Sequence changes in a minibinder directed at Thermus thermophilus IF-1

The target, translation initiation factor IF-1 from Thermus thermophilus: MAKEKDTIRTEGVVTEALPNATFRVKLDSGPEILAYISGKMRMHYIRILPGDRVVVEITPYDPTRGRIVYRK

The starting design, a 93-residue minibinder: GDELAEKAARLFRAIARGESEGIKEEFYEVLDALLERARRNAEAVFAILDLRDITDYKGEAFRDPEVMREAIELFRELGLDASELEEVLEELQ

The two are predicted to dock like this:
């Protein structure tokens, strides 16, 4: 069943900030994906800028999209 | 009219009001059912995971209007009746 274990955490660098709190992130694995900042990070007022190293959650169902869960 | 949507909305409302004792197991079962319906919709999957993370952290997160708006958008994305959640959002201002 779809559980919290259906996501993979990986790292990358933010390359572009986009409208509506979304970002392009170049993964260390190579691909560039579209990611949005998680609600948890928004509640803690975490700001993401181009150049930041981030941890992103992706799913095997659509690896071109991610959820940013941590800024290093 | 979906029984899953009604159950989810009732549980979200209870959590937002601080009435969450004894219902977390049922809430997680509802989230799993929502994930099953959302399977190939990454935006819906991520919204559900956000709500789960927030609920694990603390129930007071549901008092944030932005979090409740995300839940409402999730229901609409999945084609579920969001009217009860809209009422909770109005209470939060």
């Amino acid at each position: 069943m779809a559980k919290e274990k259906d996501t993979i955490r990986t790292e990358g660098v933010v390359t572009e900030a986009l409208p509506n709190a979304t970002f392009r992130v170049k993964l260390d694995s190579g691909p560039e994906i579209l990611a949005y900042i998680s609600g948890k990070m928004r509640m803690h007022y975490i700001r993401i800028l181009p150049g930041d190293r981030v941890v992103v959650e992706i799913t095997p169902y659509d690896p071109t999209r991610g959820r940013i869960v941590y800024r290093k | 009219g979906d029984e899953l949507a009604e159950k989810a909305a009732r549980l979200f409302r209870a959590i937002a009001r601080g009435e969450s004792e004894g219902i977390k197991e049922e809430f997680y079962e509802v989230l799993d059912a929502l994930l099953e319906r959302a399977r190939r919709n990454a935006e819906a999957v991520f919204a559900i995971l956000d709500l789960r993370d927030i609920t694990d952290y603390k129930g007071e997160a549901f008092r944030d209007p932005e979090v409740m708006r995300e839940a409402i958008e999730l229901f609409r994305e999945l084609g579920l009746d969001a009217s009860e959640l809209e009422e909770v959002l109005e209470e939060l201002q």

The site on the target comprises strand residues Tyr36, Glu57, Ile58, Arg65, Gly66 and Arg67, helical residues Gly39, Lys40, Arg42, Met43 and His44, and loop residues Met1, Glu4, Asp6, Thr7, Ser38, Thr59, Tyr61 and Asp62. All structures and binding effects described here are computed, not measured.

Each variant is made from the working design, the best binder up to that point, and compared with it. Changes always refer to the binder, and target residues are identified as such. The first working design is the starting sequence, which cannot be placed reliably on the target.

The binder with Ala33Val/Gly59Ala/Leu78Ile is predicted to be comparable to the working design. These are conservative changes in helix 2, a loop and helix 4, respectively. The binding mode remains undefined, and they are not kept.

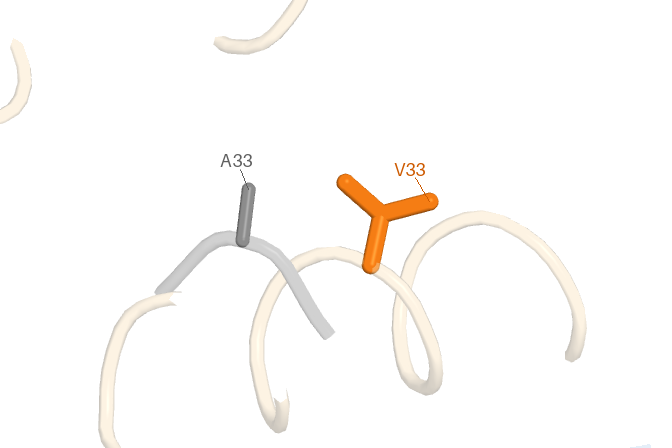
Ala33Val, with no target residue near enough to draw; close-ups show the old side chain in gray, the new one in orange and target residues in blue. Here and below, any dashes link polar atoms that lie close in one sampled model; a bond that most other predictions lack is treated as absent in the text.

If Glu43Ala/Phe46Lys/Gly59Ala is introduced, the working design is expected to remain the better binder. Helix 3 loses an acid and trades an aromatic ring for a positive charge. Losing nonpolar surface may be the cost, but neither complex is defined well enough to tell.

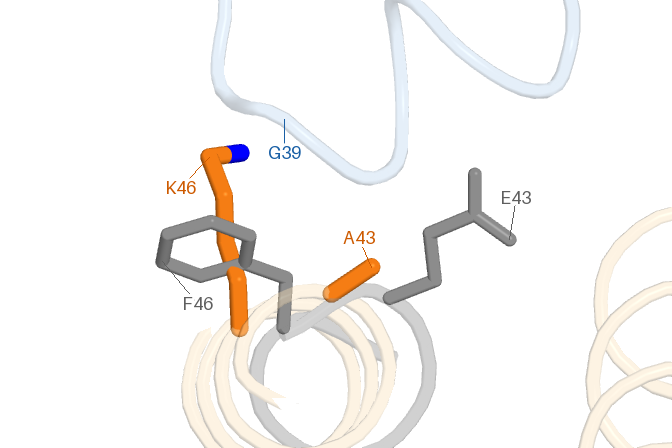
Phe46Lys and Glu43Ala near target Gly39, with the old binder laid onto the new pose.

Ala42Gly/Leu49Met/Asp50Thr is predicted to disfavor complex formation and is set aside. All three changes lie in helix 3, which glycine could destabilize, although there are no dependable contacts to explain the result.

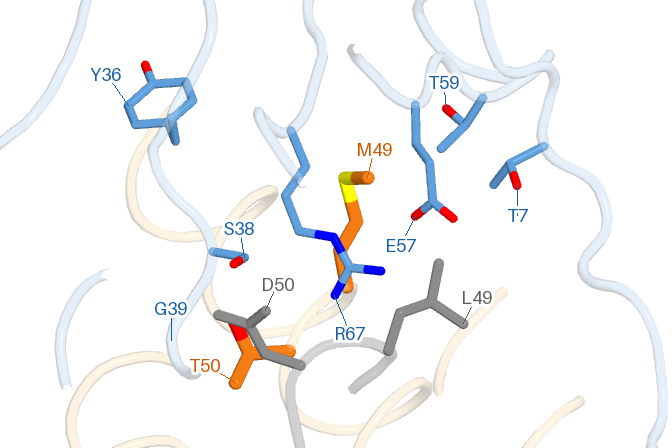
Asp50Thr and Leu49Met with target residues including Tyr36, Gly39, Glu57 and Arg67.

The binder with Leu35Glu/Glu43Trp/Phe46Tyr roughly matches the working design in predicted binding. It does adopt a defined position. Trp43 lies against target Leu34, Tyr36 and Arg65, while Tyr46 covers target Tyr36, Thr59 and Arg65 through Arg67 and hydrogen bonds to the backbone there. In helix 2, Glu35 bonds to the backbone of target Met1 but approaches target Glu4, where repulsion may offset the gains. The changes are not kept.

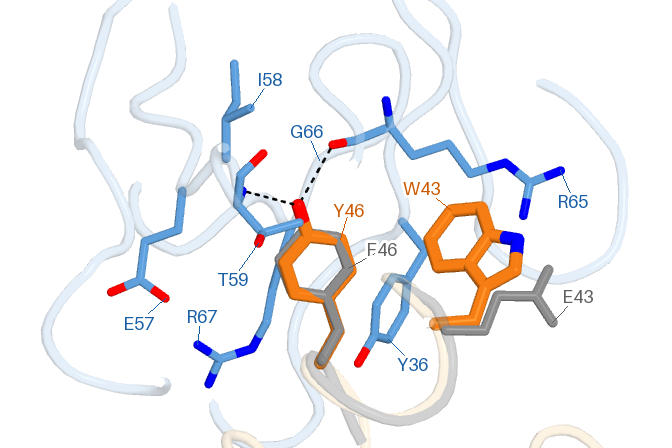
Phe46Tyr and Glu43Trp with target residues including Tyr36, Thr59, Arg65 and Arg67.

Here Leu35Tyr/Asp50Gln is examined, and computed binding is essentially unaffected. Adding a ring to helix 2 while removing a charge from helix 3 leaves the placement uncertain, and the working design stays.

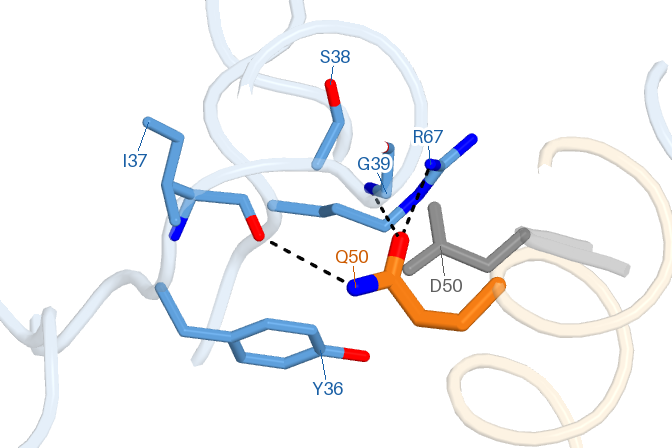
Asp50Gln with target Tyr36, Ile37, Ser38, Gly39 and Arg67.

The Glu36Val/Glu43Tyr variant is predicted to bind less strongly than the working design and is dropped. Acids in helices 2 and 3 become more hydrophobic residues, but without a reliable complex the cause is unclear.

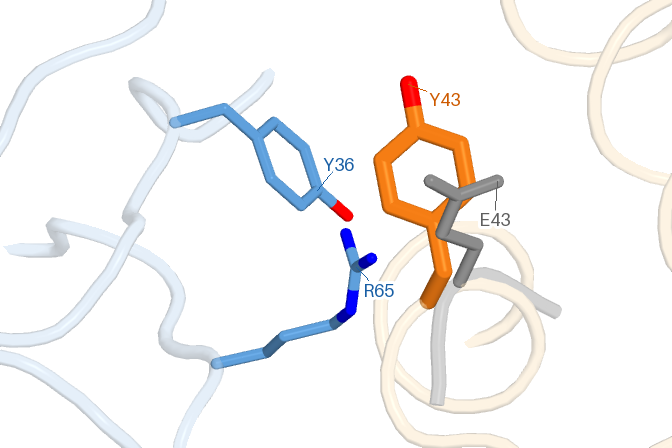
Glu43Tyr with target Tyr36 and Arg65.

The binder with Glu43Leu/Asp53Glu/Tyr57Leu is a stronger predicted hit than the working design. Helix 3, previously unplaced, now lies along the site. Leu43 rests on target Arg65, Glu53 meets target Lys40 and forms a salt bridge with target Arg67, and Leu57 sits against target Lys40, Met43 and His44. Leucine plausibly suits methionine and the aliphatic stems of basic residues, though no single change can be credited. This variant becomes the working design.

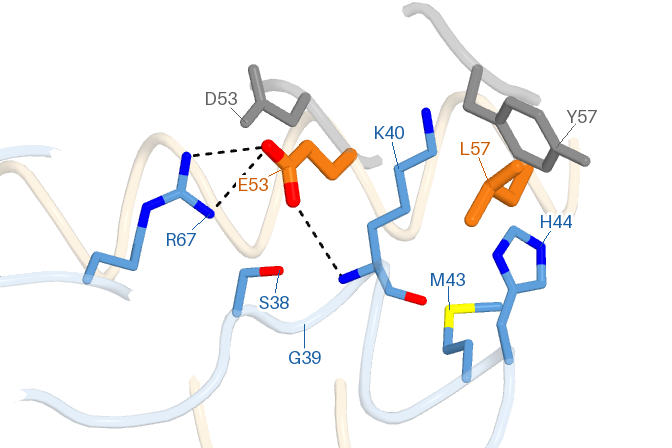
Asp53Glu and Tyr57Leu with target residues including Lys40, Met43, His44 and Arg67.

If Glu6Arg/Ala33Phe is introduced, the variant is expected to bind about as well as the working design. Neither position, in helices 1 and 2, engages the target consistently before or after. Elsewhere, binder Arg39 approaches the like charges of target Lys3 and Lys5, and binder Asp50 loses its salt bridge to target Arg42, with little apparent net effect. The changes are not kept.

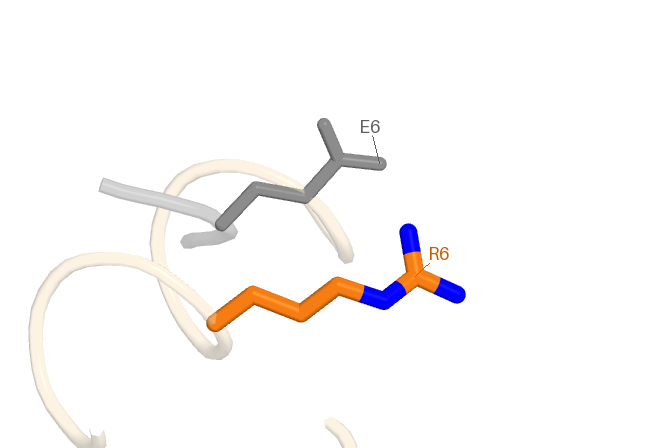
Glu6Arg, with no target residue near enough to draw.

Arg52Tyr/Ile54Trp is computed to disfavor complex formation. In helix 3, Tyr52 removes a positive charge near target Lys3 and lies against target Met1 and Lys3. Trp54 meets target Gly39 and Met43, as isoleucine does. However, binder Ala42 and Leu57 lose touch with target Asp62 and His44, respectively, suggesting that the added bulk shifts the helix. The working design stays.

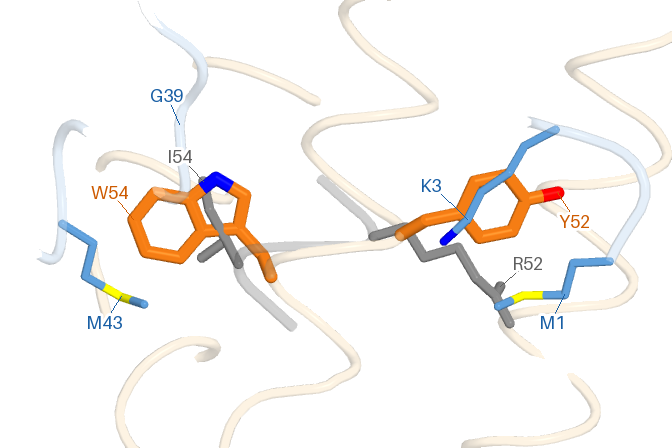
Ile54Trp and Arg52Tyr with target Met1, Lys3, Gly39 and Met43.

The binder with Ala42Gly/Phe46Arg/Lys58Arg is predicted to underperform the working design by a wide margin, and it can no longer be placed reliably. In the working design, Ala42 touches target Asp62, loop residue Lys58 touches target Met43, and Phe46 covers target Tyr36, Thr59 and Arg65 through Arg67. Replacing that ring with a positive charge between target arginines is a plausible cause, though it is not tested alone. The variant is dropped.

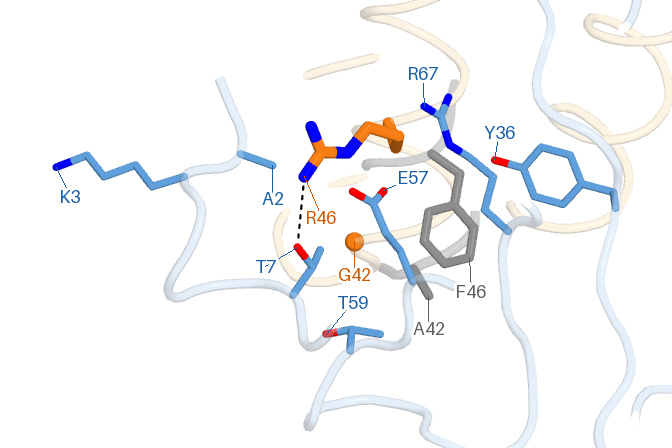
Phe46Arg and Ala42Gly with target residues including Tyr36, Glu57, Thr59 and Arg67.

Here Ala47Ser/Glu53Asp/Lys58Glu is examined, and predicted binding is diminished. Position 47 only grazes target Tyr36 with either side chain, and Asp53 preserves the contacts with target Lys40 and Arg67. Glu58 gives up the lysine's contact with target Met43, while binder Ile54 and Asp50 lose their hold on target Met43 and Arg42, respectively. A looser fit against the target helix may explain the decline, and the changes are not kept.

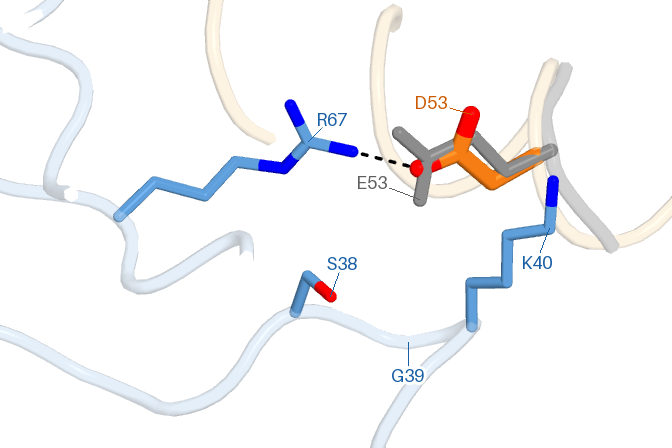
Glu53Asp with target Ser38, Gly39, Lys40 and Arg67.

The Leu35Lys/Val45Ile/Glu53Asp variant is predicted to bind slightly more strongly than the working design. Where Leu35 only brushes target Lys3, Lys35 forms a salt bridge with target Asp6. Ile45, one carbon larger than valine, turns marginal contact into packing against target Asp6 and Tyr61. Asp53 still pairs with target Arg67, although the bridge from binder Asp50 to target Arg42 is lost. All three changes are carried forward.

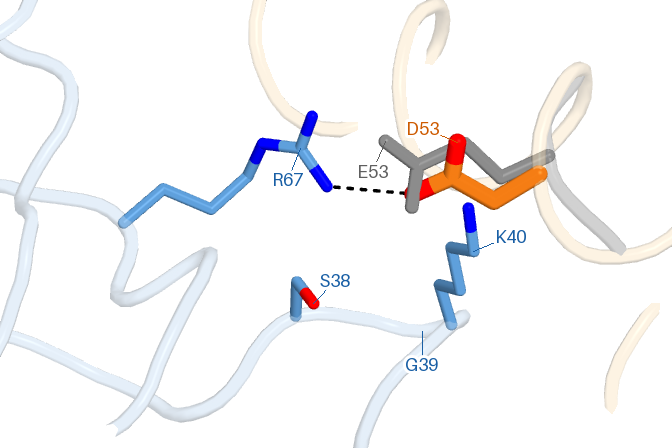
Glu53Asp beside target Ser38, Gly39, Lys40 and Arg67.

The binder with Lys35Leu/Asp53Glu/Gly59Ser is comparable to the working design in computed binding. Leu35 forfeits the salt bridge to target Asp6, Glu53 keeps the one to target Arg67 and bonds to the backbone of target Lys40, and position 59 remains without a regular partner. Either acid seems acceptable at 53. Undoing two of the preceding changes at little cost hints that Ile45 is useful, although here it loses contact with target Asp6. The working design stays.

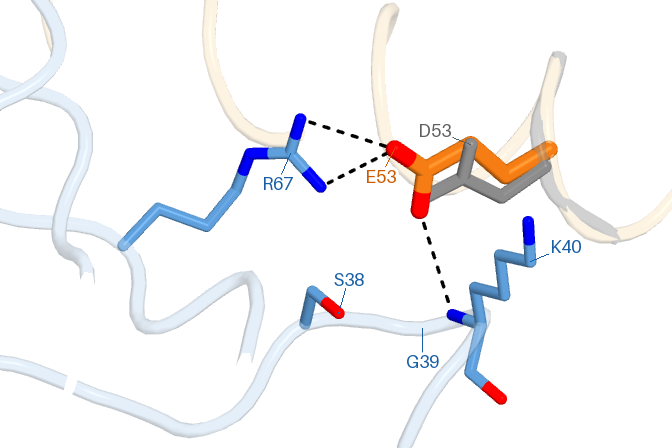
Asp53Glu with target Ser38, Gly39, Lys40 and Arg67.

If Ala33Phe/Ile45Val/Lys58Glu is introduced, the working design is expected to be by far the better binder, and it is retained. The variant has no well-defined binding mode. Since Ala33 makes no lasting contact and Phe33 is tolerated in an earlier variant, the likelier causes are trimming Ile45, which meets target Asp6 and Tyr61, and replacing Lys58, which meets target Met43.

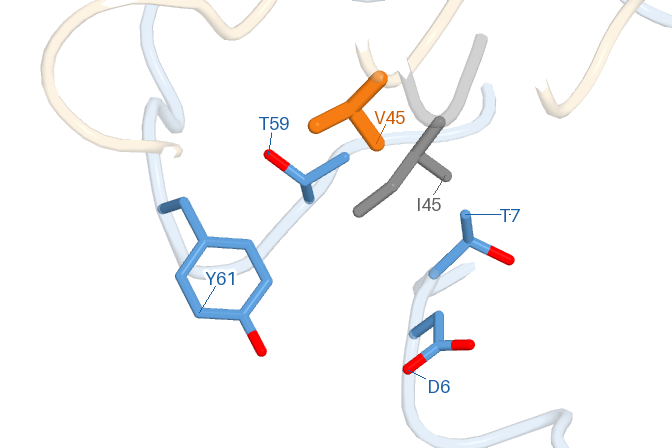
Ile45Val with target Asp6, Thr7, Thr59 and Tyr61.

Ile54Tyr/Asp64Ile is predicted to favor complex formation. Both original residues only skim the target helix. Tyr54 now lies over target Gly39 and Met43 and hydrogen bonds to target Arg42, while Ile64, in a loop, offers target Met43 a nonpolar partner in place of a carboxylate. Binder Asp53 also gains a hydrogen bond to the backbone of target Lys40. Better burial of the methionine probably contributes, and the pair enters the working design.

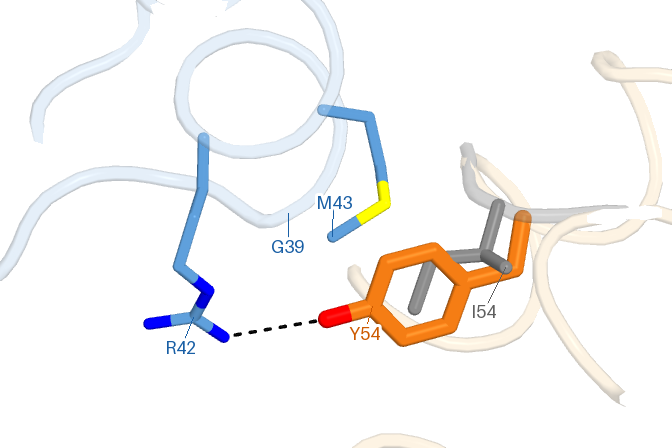
Ile54Tyr with target Gly39, Arg42 and Met43.

The binder with Glu36Asn/Phe46Tyr/Ile64Phe falls far short of the working design in predicted binding. Asn36 removes a like charge near target Glu4, Tyr46 hydrogen bonds to the backbone of target Thr59 and Arg65, and Phe64 still meets target Met43. Against this, binder positions 46, 50 and 57 lose packing with target Glu57, Tyr36 and Met43, respectively, and binder Asp53 loses its bond to the target backbone. The larger side chains may unseat helix 3, but the contacts do not fully explain so large a drop. The changes are not kept.

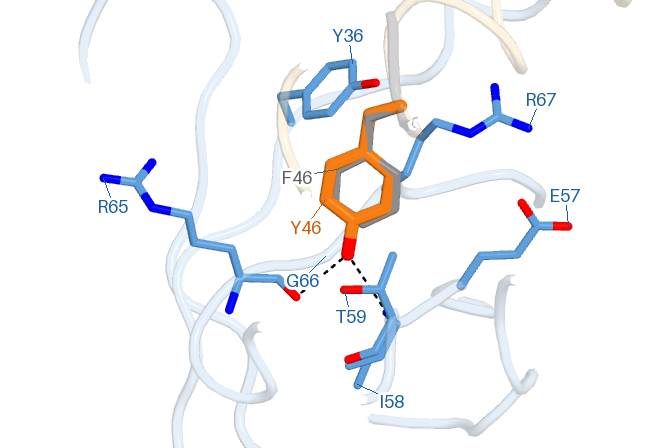
Phe46Tyr with target residues including Tyr36, Glu57, Thr59, Arg65 and Arg67.

Here Ile45Val/Tyr54Ile/Leu57Tyr is examined, and modelled binding is greatly diminished. Each change restores a starting residue. Val45 no longer reaches target Asp6 or Tyr61, and Ile54 cannot hydrogen bond to target Arg42. Tyr57 leaves target Met43 for target Lys40 and His44, bonding to the histidine, and binder Ile64 also loses the methionine. New polar contacts, including a bridge from binder Asp50 to target Arg42, apparently fail to compensate. The working design stays.

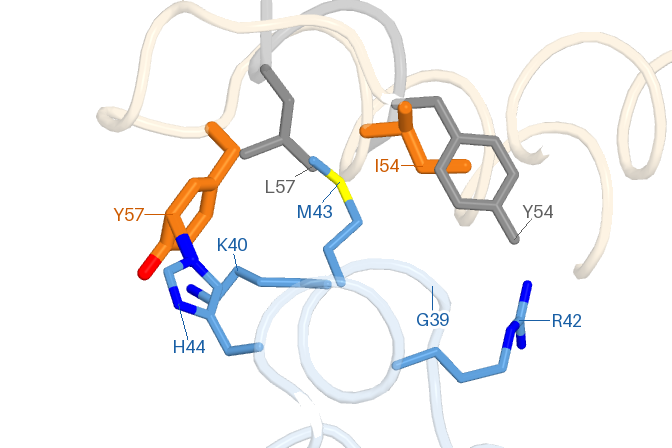
Tyr54Ile and Leu57Tyr with target Gly39, Lys40, Arg42, Met43 and His44.

The Phe46Trp/Asp53Trp/Leu57Arg variant is predicted to bind much less strongly than the working design, and its placement becomes uncertain. Trp46 may be too large for the surface that phenylalanine occupies, Trp53 cannot form the salt bridge to target Arg67, and Arg57 puts a positive charge near an already basic target helix. These effects cannot be separated, and the variant is dropped.

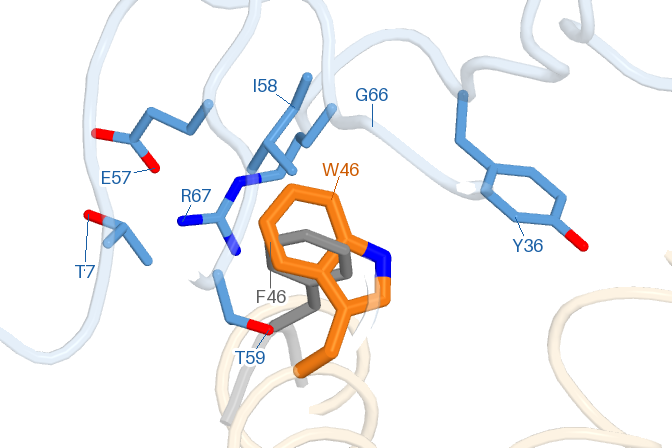
Phe46Trp with target residues including Tyr36, Glu57, Thr59, Gly66 and Arg67.

The binder with Lys35Asn/Leu49Trp/Asp53Tyr is a far weaker predicted hit than the working design, with no dependable binding mode. In the working design, Lys35 now only grazes target Asp6, and Leu49 lightly touches target Thr7, Glu57 and Arg67. Crowding by Trp49 and loss of the Asp53 salt bridge to target Arg67 are both plausible causes. The changes are not kept.

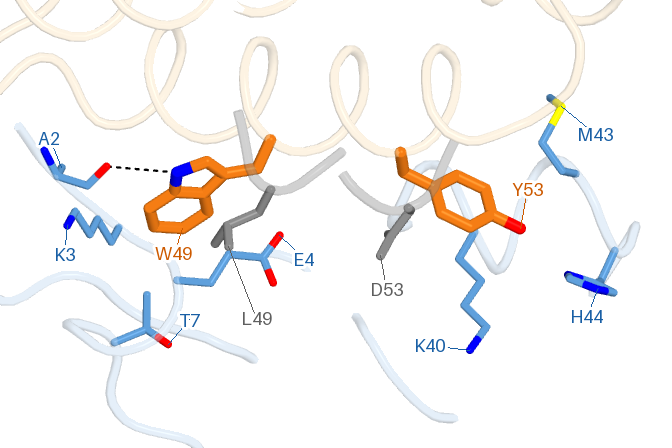
Leu49Trp and Asp53Tyr with target residues including Lys3, Thr7, Lys40, Met43 and His44.

The best design overall carries Leu35Lys/Glu43Leu/Val45Ile/Ile54Tyr/Tyr57Leu/Asp64Ile, with position 53 back at its original aspartate. It is predicted to bind far better than the starting design, and its interface is modelled with moderate confidence.

Its sequence: GDELAEKAARLFRAIARGESEGIKEEFYEVLDALKERARRNALAIFAILDLRDYTDLKGEAFRIPEVMREAIELFRELGLDASELEEVLEELQ

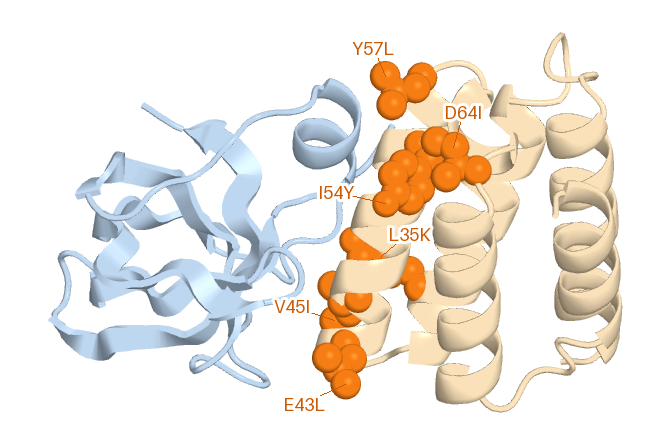
The final complex, with the target in pale blue, the binder in pale orange and side chains that differ from the start as orange spheres.

The predictions favor a binder that presents nonpolar side chains and acids together along helix 3. Phenylalanine is preferred at 46, over target Tyr36, Glu57, Thr59 and Arg65 through Arg67, and isoleucine at 45, against target Asp6 and Tyr61. Asp50 and either acid at 53 pair with target Arg67, and Asp50 also hydrogen bonds to target Tyr36 and the backbone of target Gly39. Binder Tyr54, Leu57 and Ile64 gather around target Met43, while binder Tyr54 and Glu70 supply polar partners for target Arg42.

The predictions disfavor variants that remove the acid at 50 or 53, place a positive charge at 46 or 57, shorten Ile45, put glutamate at 58, or introduce tryptophan at 46, 49, 53 or 54. Variants with tyrosine at 46 show no predicted gain despite its added hydrogen bonds. Because every variant combines changes, these preferences are inferences, but together they point to close nonpolar packing around the target's Tyr36 and Met43, with acids placed to meet its Arg42 and Arg67.